The binding site on this HTH deoR-type domain-containing protein from Pseudomonadota poses a mixed chemical problem. Its loops and strands set small hydrophobic side chains beside charged ones and beside glycines, whose backbone is open to contact. A minibinder has to cover the nonpolar surface while compensating the polar groups that it takes out of water. Every structure and binding outcome here comes from a computed model of the interface, not from measurement.

Target sequence: MRRADRLFQLMLLLQEGRVLTARQIADALEVSPRTVYRDIGDLVGSGIPIDGEAGVGYLLRDGYRLPPLMFTREELVALGLGA

Starting binder sequence: SPLLEEKLRQAERALRRLRREMERGEEVDLQDYIKKIHKILFDIKPRYGDDPHFKRLQSAFLRLLDLPDPSPADVERVLEIAVESLRRMIEEEN

This is the structural model for those sequences.
């Protein structure tokens, strides 16, 4: 899976509004926990309001919304989700 | 520590509310309680992450997250641990 596609899927998974561990995210995306830590770090560094760290689980802050569906994945990357 | 005292009050209120819902047989929104515990851990970890009482709560919470079908009693047990851990951390600072 390409990185941009994976970051988008990670965002969708977190939008369910549940606290998820790195293992749960890794299983859902079929990647290693190390990849999850890196992806979360990339999203947080891009300003996505994810609360959490390794060892406590991750939660997308209530009220955050992805831009409208009319954006392409390339446009979402340009909005600061990273390469 | 005003932070620990605030979190203790939050945990105590959550525990009382959960117990009341369980006693009355009401439908319990377990995710609401899980988010409250998560916020407690997240907010105190920068200062207390190496504290043994924090680690006990952290371990209990992670086990709760791994349960495939958690019950209100599972969440109640972790909230009890949260209250005790927070009290111990406050006592050791004072």
């Amino acid at each position: 899976m390409r990185r941009a596609d994976r970051l988008f899927q990670l965002m969708l998974l977190l939008q369910e509004g549940r606290v998820l561990t790195a293992r749960q995210i890794a299983d859902a995306l079929e990647v290693s926990p190390r990849t999850v830590y890196r992806d979360i770090g990339d999203l947080v560094g891009s300003g996505i309001p994810i609360d959490g760290e390794a060892g406590v689980g991750y939660l997308l802050r209530d009220g955050y919304r992805l831009p409208p569906l009319m954006f392409t994945r390339e446009e979402l990357v340009a909005l600061g989700l990273g390469a | 520590s005003p932070l620990l005292e605030e979190k203790l009050r939050q945990a105590e209120r959550a525990l009382r509310r959960l117990r009341r819902e369980m006693e009355r047989g009401e439908e319990v929104d377990l995710q609401d309680y899980i988010k409250k515990i998560h916020k407690i851990l997240f907010d105190i970890k920068p200062r207390y992450g190496d504290d043994p009482h924090f680690k006990r709560l952290q371990s209990a919470f992670l086990r709760l997250l791994d349960l495939p079908d958690p019950s209100p009693a599972d969440v109640e047990r972790v909230l009890e641990i949260a209250v005790e851990s927070l009290r111990r951390m406050i006592e050791e600072e004072n």

The binder meets the target through helices 2 and 3. Each variant is made from, and compared with, the template: the best design so far, initially the starting sequence. Mutations are always in the binder, and target residues are marked as such.

## Variant 1: Q58R

Q58R, in helix 3, is predicted to weaken binding. Q58 hydrogen bonds to the backbone of target G55, whereas arginine rests against target G55 and V56 without that bond. The added contact apparently fails to repay the lost polar interaction, and Q58 stays.

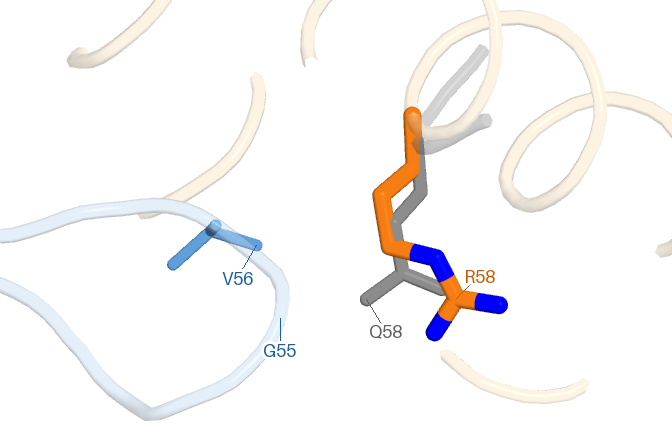
Q58R beside target G55 and V56, with the old side chain in gray, the new one in orange and target residues in blue. Here and below, any dashes link polar atoms that lie close in one sampled model; a bond that most other predictions lack is treated as absent in the text.

## Variant 2: R63D

R63D, also in helix 3, leaves predicted binding about the same. Neither residue keeps a steady contact with the target, which probably explains why even a charge reversal is tolerated. The mutation is not adopted.

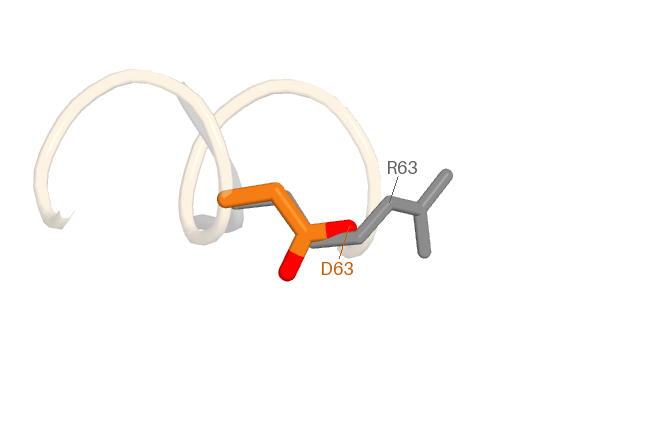
R63D, with no target residue near enough to be drawn.

## Variant 3: Q31F and Q58L

Combining Q31F in helix 2 with Q58L in helix 3 is predicted to destabilize the complex greatly. In the template, Q31 grazes target R18 and V19, and Q58 makes a hydrogen bond to target G55 that a leucine side chain cannot form. The variant cannot be placed reliably on the target, so its contacts are unknown and neither mutation can be singled out. Both are dropped.

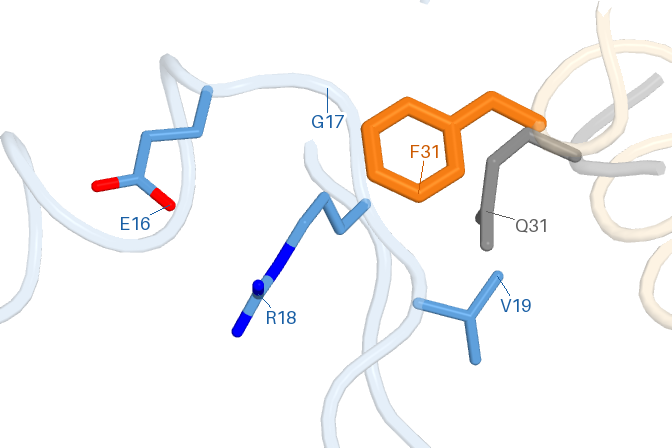
Q31F with target E16, G17, R18 and V19.

## Variant 4: K39R and F42L

With K39R and F42L, both in helix 2, the modelled interface improves greatly. K39 has no stable partner, but R39 forms a salt bridge with target D51. L42 retains the contacts of phenylalanine with target D51 and G52 and extends them to E53 and V56. Nearby, binder H38 shifts from target D51 to V56, while binder Q58 loses its packing against target G55.

The guanidinium group suits a carboxylate, and the smaller leucine may settle more easily against the strand, but their shares of the gain are not separated. This variant becomes the template.

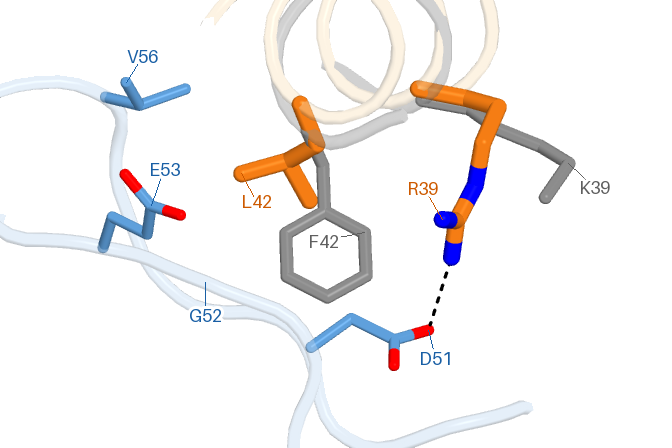
K39R and F42L with target D51, G52, E53 and V56.

## Variant 5: H38F

Predicted binding is essentially unchanged by H38F in helix 2. H38 contacts target V19, V56 and G57 and hydrogen bonds to the G57 backbone. Phenylalanine gives up the bond but also reaches target D51, G52, Y58 and L59, so wider packing seems to offset the loss. The template keeps H38.

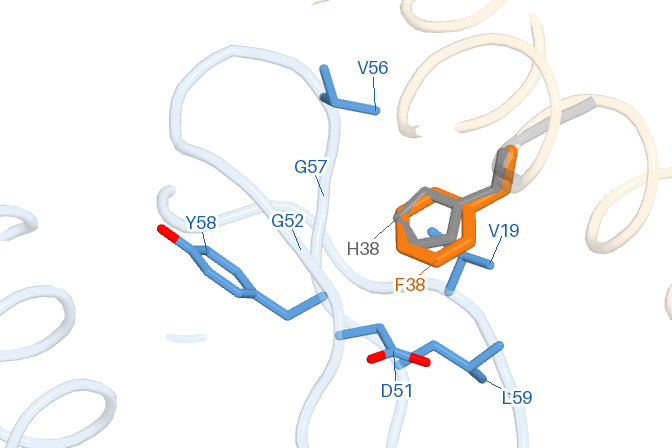
H38F among target V19, D51, G52 and V56 through L59.

## Variant 6: L41W

The modelled interface deteriorates sharply with L41W in helix 2. Tryptophan contacts target V56, as leucine does, but its neighbors suffer: binder H38 moves from target V56 to D51, and binder L42 loses target E53 and V56. The bulky indole probably crowds a valine that several side chains otherwise share. L41 is retained.

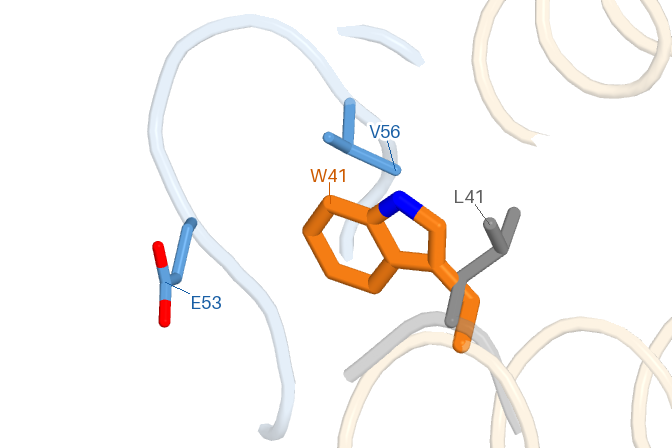
L41W beside target E53 and V56.

## Variant 7: K45F

K45F, further along helix 2, is predicted to bind about as well as the template. Lysine forms a salt bridge with target E53 and a hydrogen bond to the backbone of target A54. Phenylalanine instead lies against target E53 and V56, an apparently even exchange of polar contacts for packing that is not carried forward.

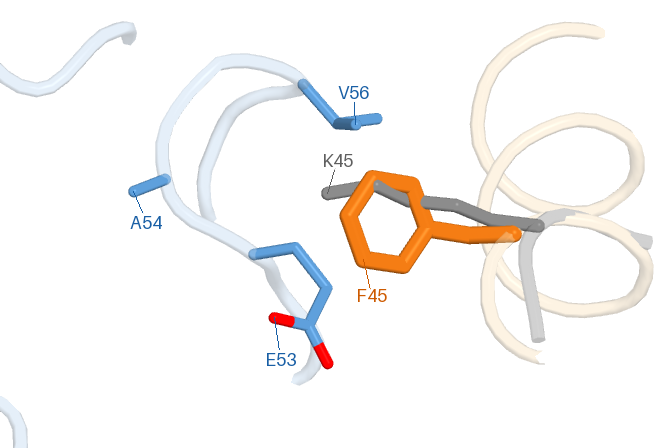
K45F with target E53, A54 and V56.

## Variant 8: H38M

H38M is predicted to bind worse. Methionine keeps target V19 and reaches D51, Y58 and L59, but loses V56 and G57, including the backbone hydrogen bond. Binder L42 also loses target D51, and binder F61 moves from target V19 to V56. Since phenylalanine is tolerated without the bond, the likelier cause is the loss of a flat ring against target V56 and G57. H38 stays.

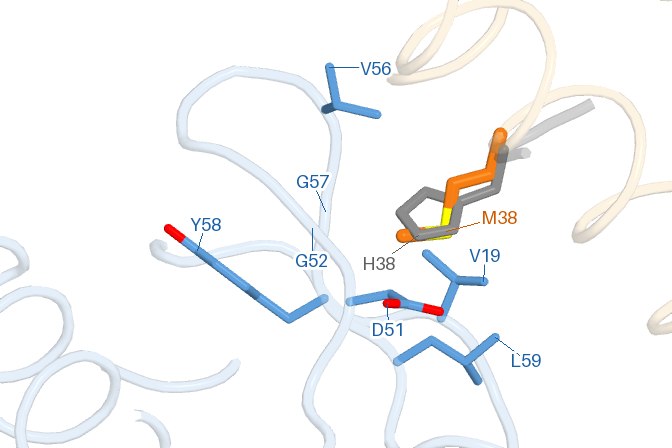
H38M among target V19, D51, G52 and V56 through L59.

## Variant 9: K35F

K35F, in helix 2, is predicted to destabilize the complex. K35 lies against target L59, hydrogen bonds to the backbone of target G17 and pairs with target D62. Phenylalanine contacts target L59 and V19 but can make neither polar interaction, and binder Q31 loses target R18. Lysine, which is kept, seems suited here because it combines a nonpolar stem with a charged tip.

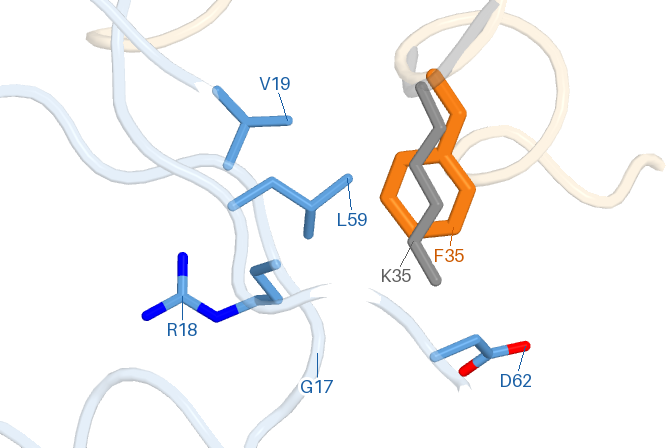
K35F with target G17, R18, V19, L59 and D62.

## Variant 10: L65Y

L65Y, in helix 3, is predicted to weaken binding severely. L65 covers target V19 and T21, and its backbone hydrogen bonds to target Q24. Tyrosine contacts target T21 and Q24 and bonds to the V19 backbone instead, as binder Q31 now does too. Neither Y65 nor binder F61 packs against target V19, suggesting that new hydrogen bonds cannot replace hydrophobic cover of this valine. The template keeps L65.

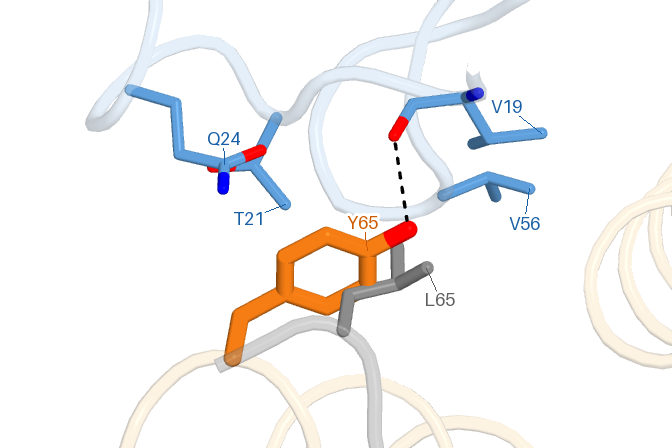
L65Y with target V19, T21, Q24 and V56.

## Variant 11: K35I and L42K

Together, the helix 2 mutations K35I and L42K make the modelled interface deteriorate greatly. I35 keeps target L59 but loses the polar links to target G17 and D62. K42 contacts target D51 and G52 but no longer E53 or V56, and the salt bridge from binder R39 to target D51 disappears. Despite the nearby carboxylates, the new lysine forms no salt bridge of its own. Either mutation could account for the decline, and neither is kept.

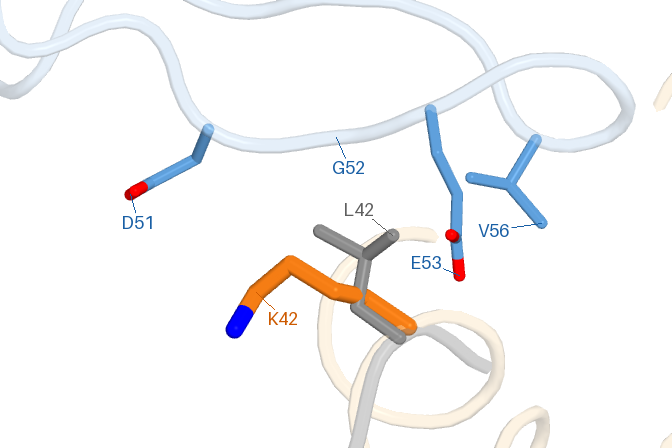
L42K with target D51, G52, E53 and V56.

## Variant 12: Q31N

Q31N, in helix 2, is predicted to strengthen binding. Asparagine preserves the contact with target R18 and adds a hydrogen bond to the backbone of target G17, which binder K35 gives up. An amide shorter by one methylene may be better placed to meet this loop, while K35 still pairs with target D62. This variant becomes the template, adding N31 to R39 and L42.

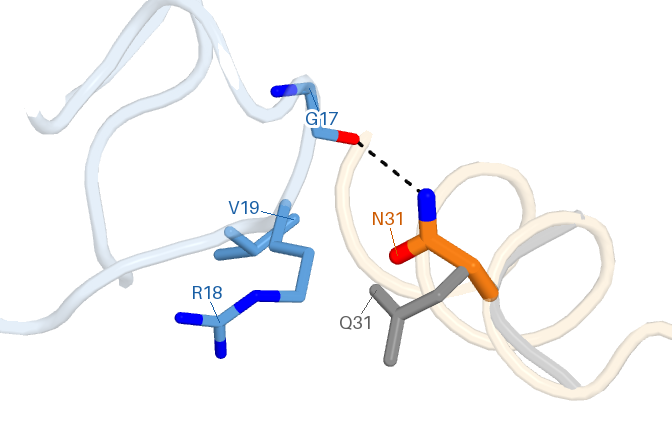
Q31N beside target G17, R18 and V19.

## Variant 13: L42A

The L42A variant is predicted to bind worse. Leucine spans target D51, G52, E53 and V56, whereas alanine only brushes the last three. Binder K45 still touches target E53 but loses the salt bridge, and binder L62 loses target G55. A methyl group appears too small to fill this space, so L42 remains.

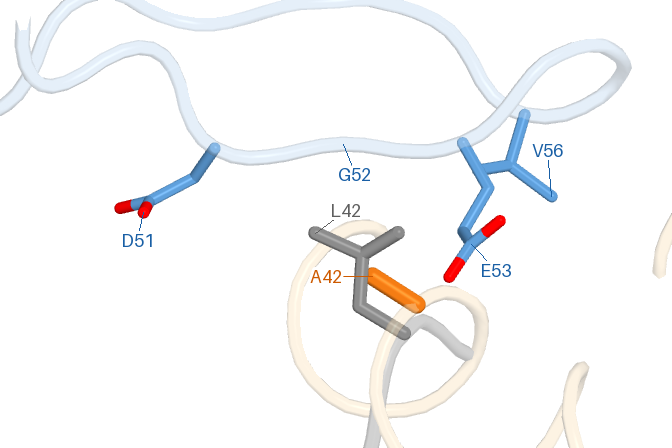
L42A with target D51, G52, E53 and V56.

## Variant 14: H38F

On the template carrying N31, H38F again makes little difference to predicted binding. The hydrogen bond to target G57 is once more exchanged for added contact with target D51, G52, Y58 and L59. Either ring seems to fit, and histidine is retained.

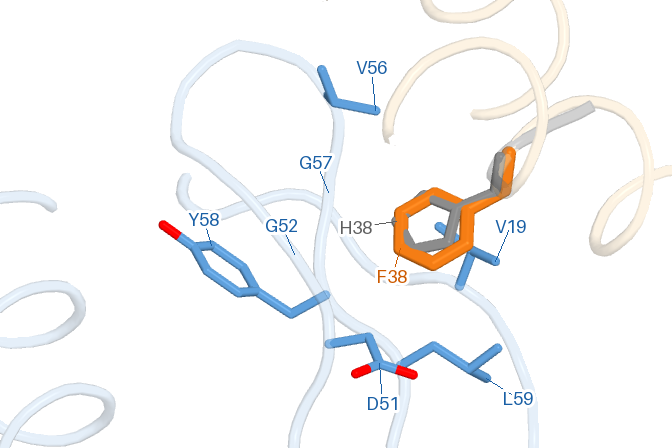
H38F with target V19, D51, G52 and V56 through L59.

## Variant 15: N31M

The modelled interface deteriorates with N31M. Methionine still lies against target R18 but cannot donate a side-chain hydrogen bond to target G17. This supports the view that the value of N31, which stays, lies in its well-placed amide.

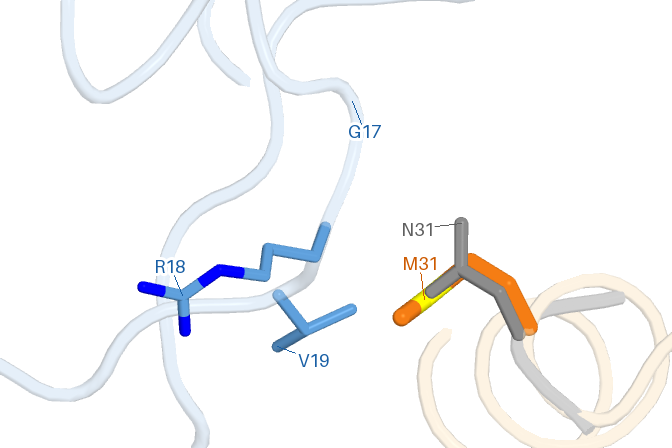
N31M beside target G17, R18 and V19.

## Variant 16: N31K and Q58K

Pairing N31K with Q58K is predicted to weaken binding greatly. The amides lose their hydrogen bonds to the backbone of target G17 and G55, respectively. K31 only skims target E16, G17 and R18, and K58 hardly reaches target G55 and V56. Binder K35 regains its bond to target G17, evidently without rescuing the interface. Long, flexible lysines seem poor substitutes, although their separate effects are unresolved. Both are discarded.

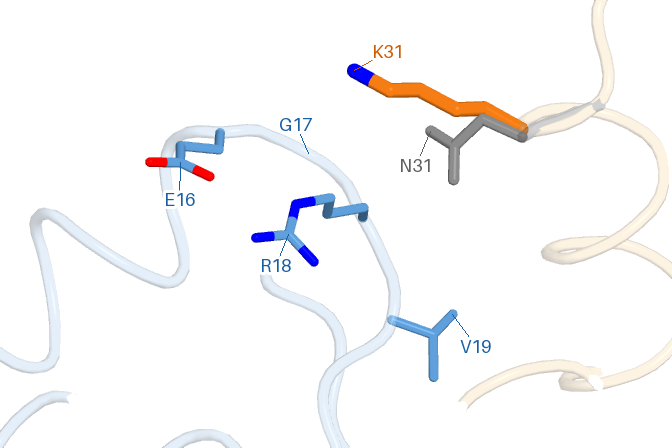
N31K with target E16, G17, R18 and V19.

## Variant 17: N31M and H38F

N31M combined with H38F is predicted to destabilize the complex. M31 keeps target R18 and F38 packs broadly, but the hydrogen bonds to target G17 and G57 are gone, and binder I34 loses target V19. The single mutations point to N31M as the likely cause, since it is unfavorable alone and H38F is neutral. The template is unchanged.

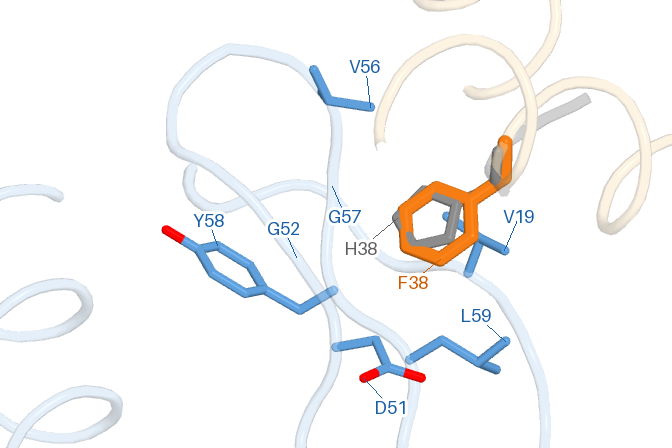
H38F surrounded by target V19, D51, G52 and V56 through L59.

## Variant 18: R47Q

R47Q, in helix 2, has no clear effect on predicted binding. Neither side chain engages the target consistently, so removing the charge presumably costs the interface little. R47 is kept.

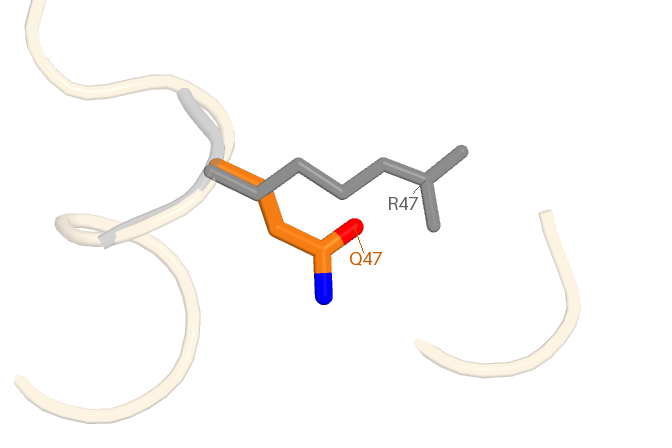
R47Q, with no target residue close enough to show.

## Variant 19: L62V

With L62V in helix 3, predicted binding holds about level. Leucine rests on target G55 and V56, while the shorter valine makes only glancing contact with target T21 and G55. The contacts do not explain why reduced packing costs so little. The mutation is not adopted.

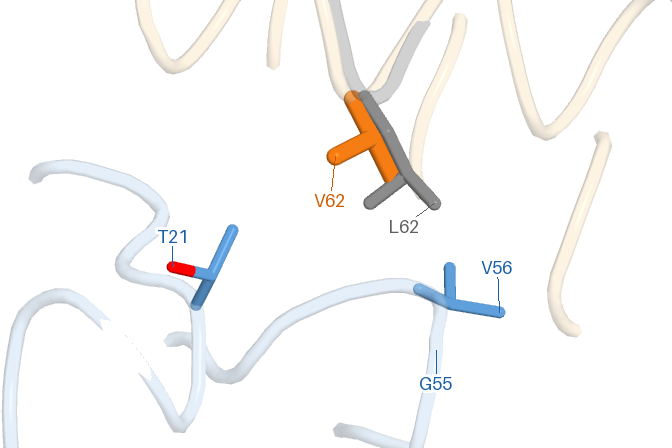
L62V with target T21, G55 and V56.

## The final design

The best design is variant 12, which carries Q31N, K39R and F42L. It is predicted to bind far better than the starting sequence, and its interface is modelled with confidence.

Final binder sequence: SPLLEEKLRQAERALRRLRREMERGEEVDLNDYIKKIHRILLDIKPRYGDDPHFKRLQSAFLRLLDLPDPSPADVERVLEIAVESLRRMIEEEN

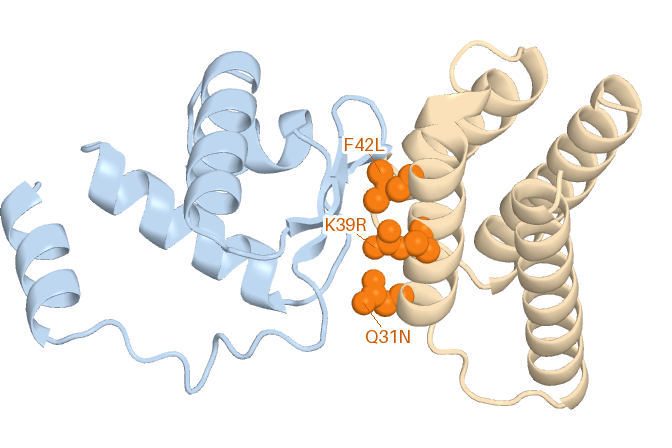
The whole final complex, with the target in pale blue, the binder in pale orange and side chains that differ from the start as orange spheres.

The predictions favor a binder that covers two target valines with well-fitted side chains. Binder I34, F61 and L65 meet target V19, binder L41, L42 and L62 meet target V56, and binder H38 spans both. Leucine is the favored residue among those tried at binder positions 41, 42 and 65, although its advantage over F42 is seen only alongside K39R. Position 38 favors a ring, either histidine or phenylalanine.

Around this core, the predictions favor binder amides N31 and Q58 facing the backbone of target G17 and G55, and binder cations K35 and R39 facing target D62 and D51. Binder D66 also pairs with target R23, but its contribution is untested. Binder position 45 accepts phenylalanine and position 62 valine, and the mutations at the noncontacting positions 47 and 63 are neutral. The binder changes to avoid, according to the models, are bulky aromatics at 41 or 65, alanine and possibly lysine at 42, methionine at 38, and replacements that give up the polar contacts at 31, 35 or 58.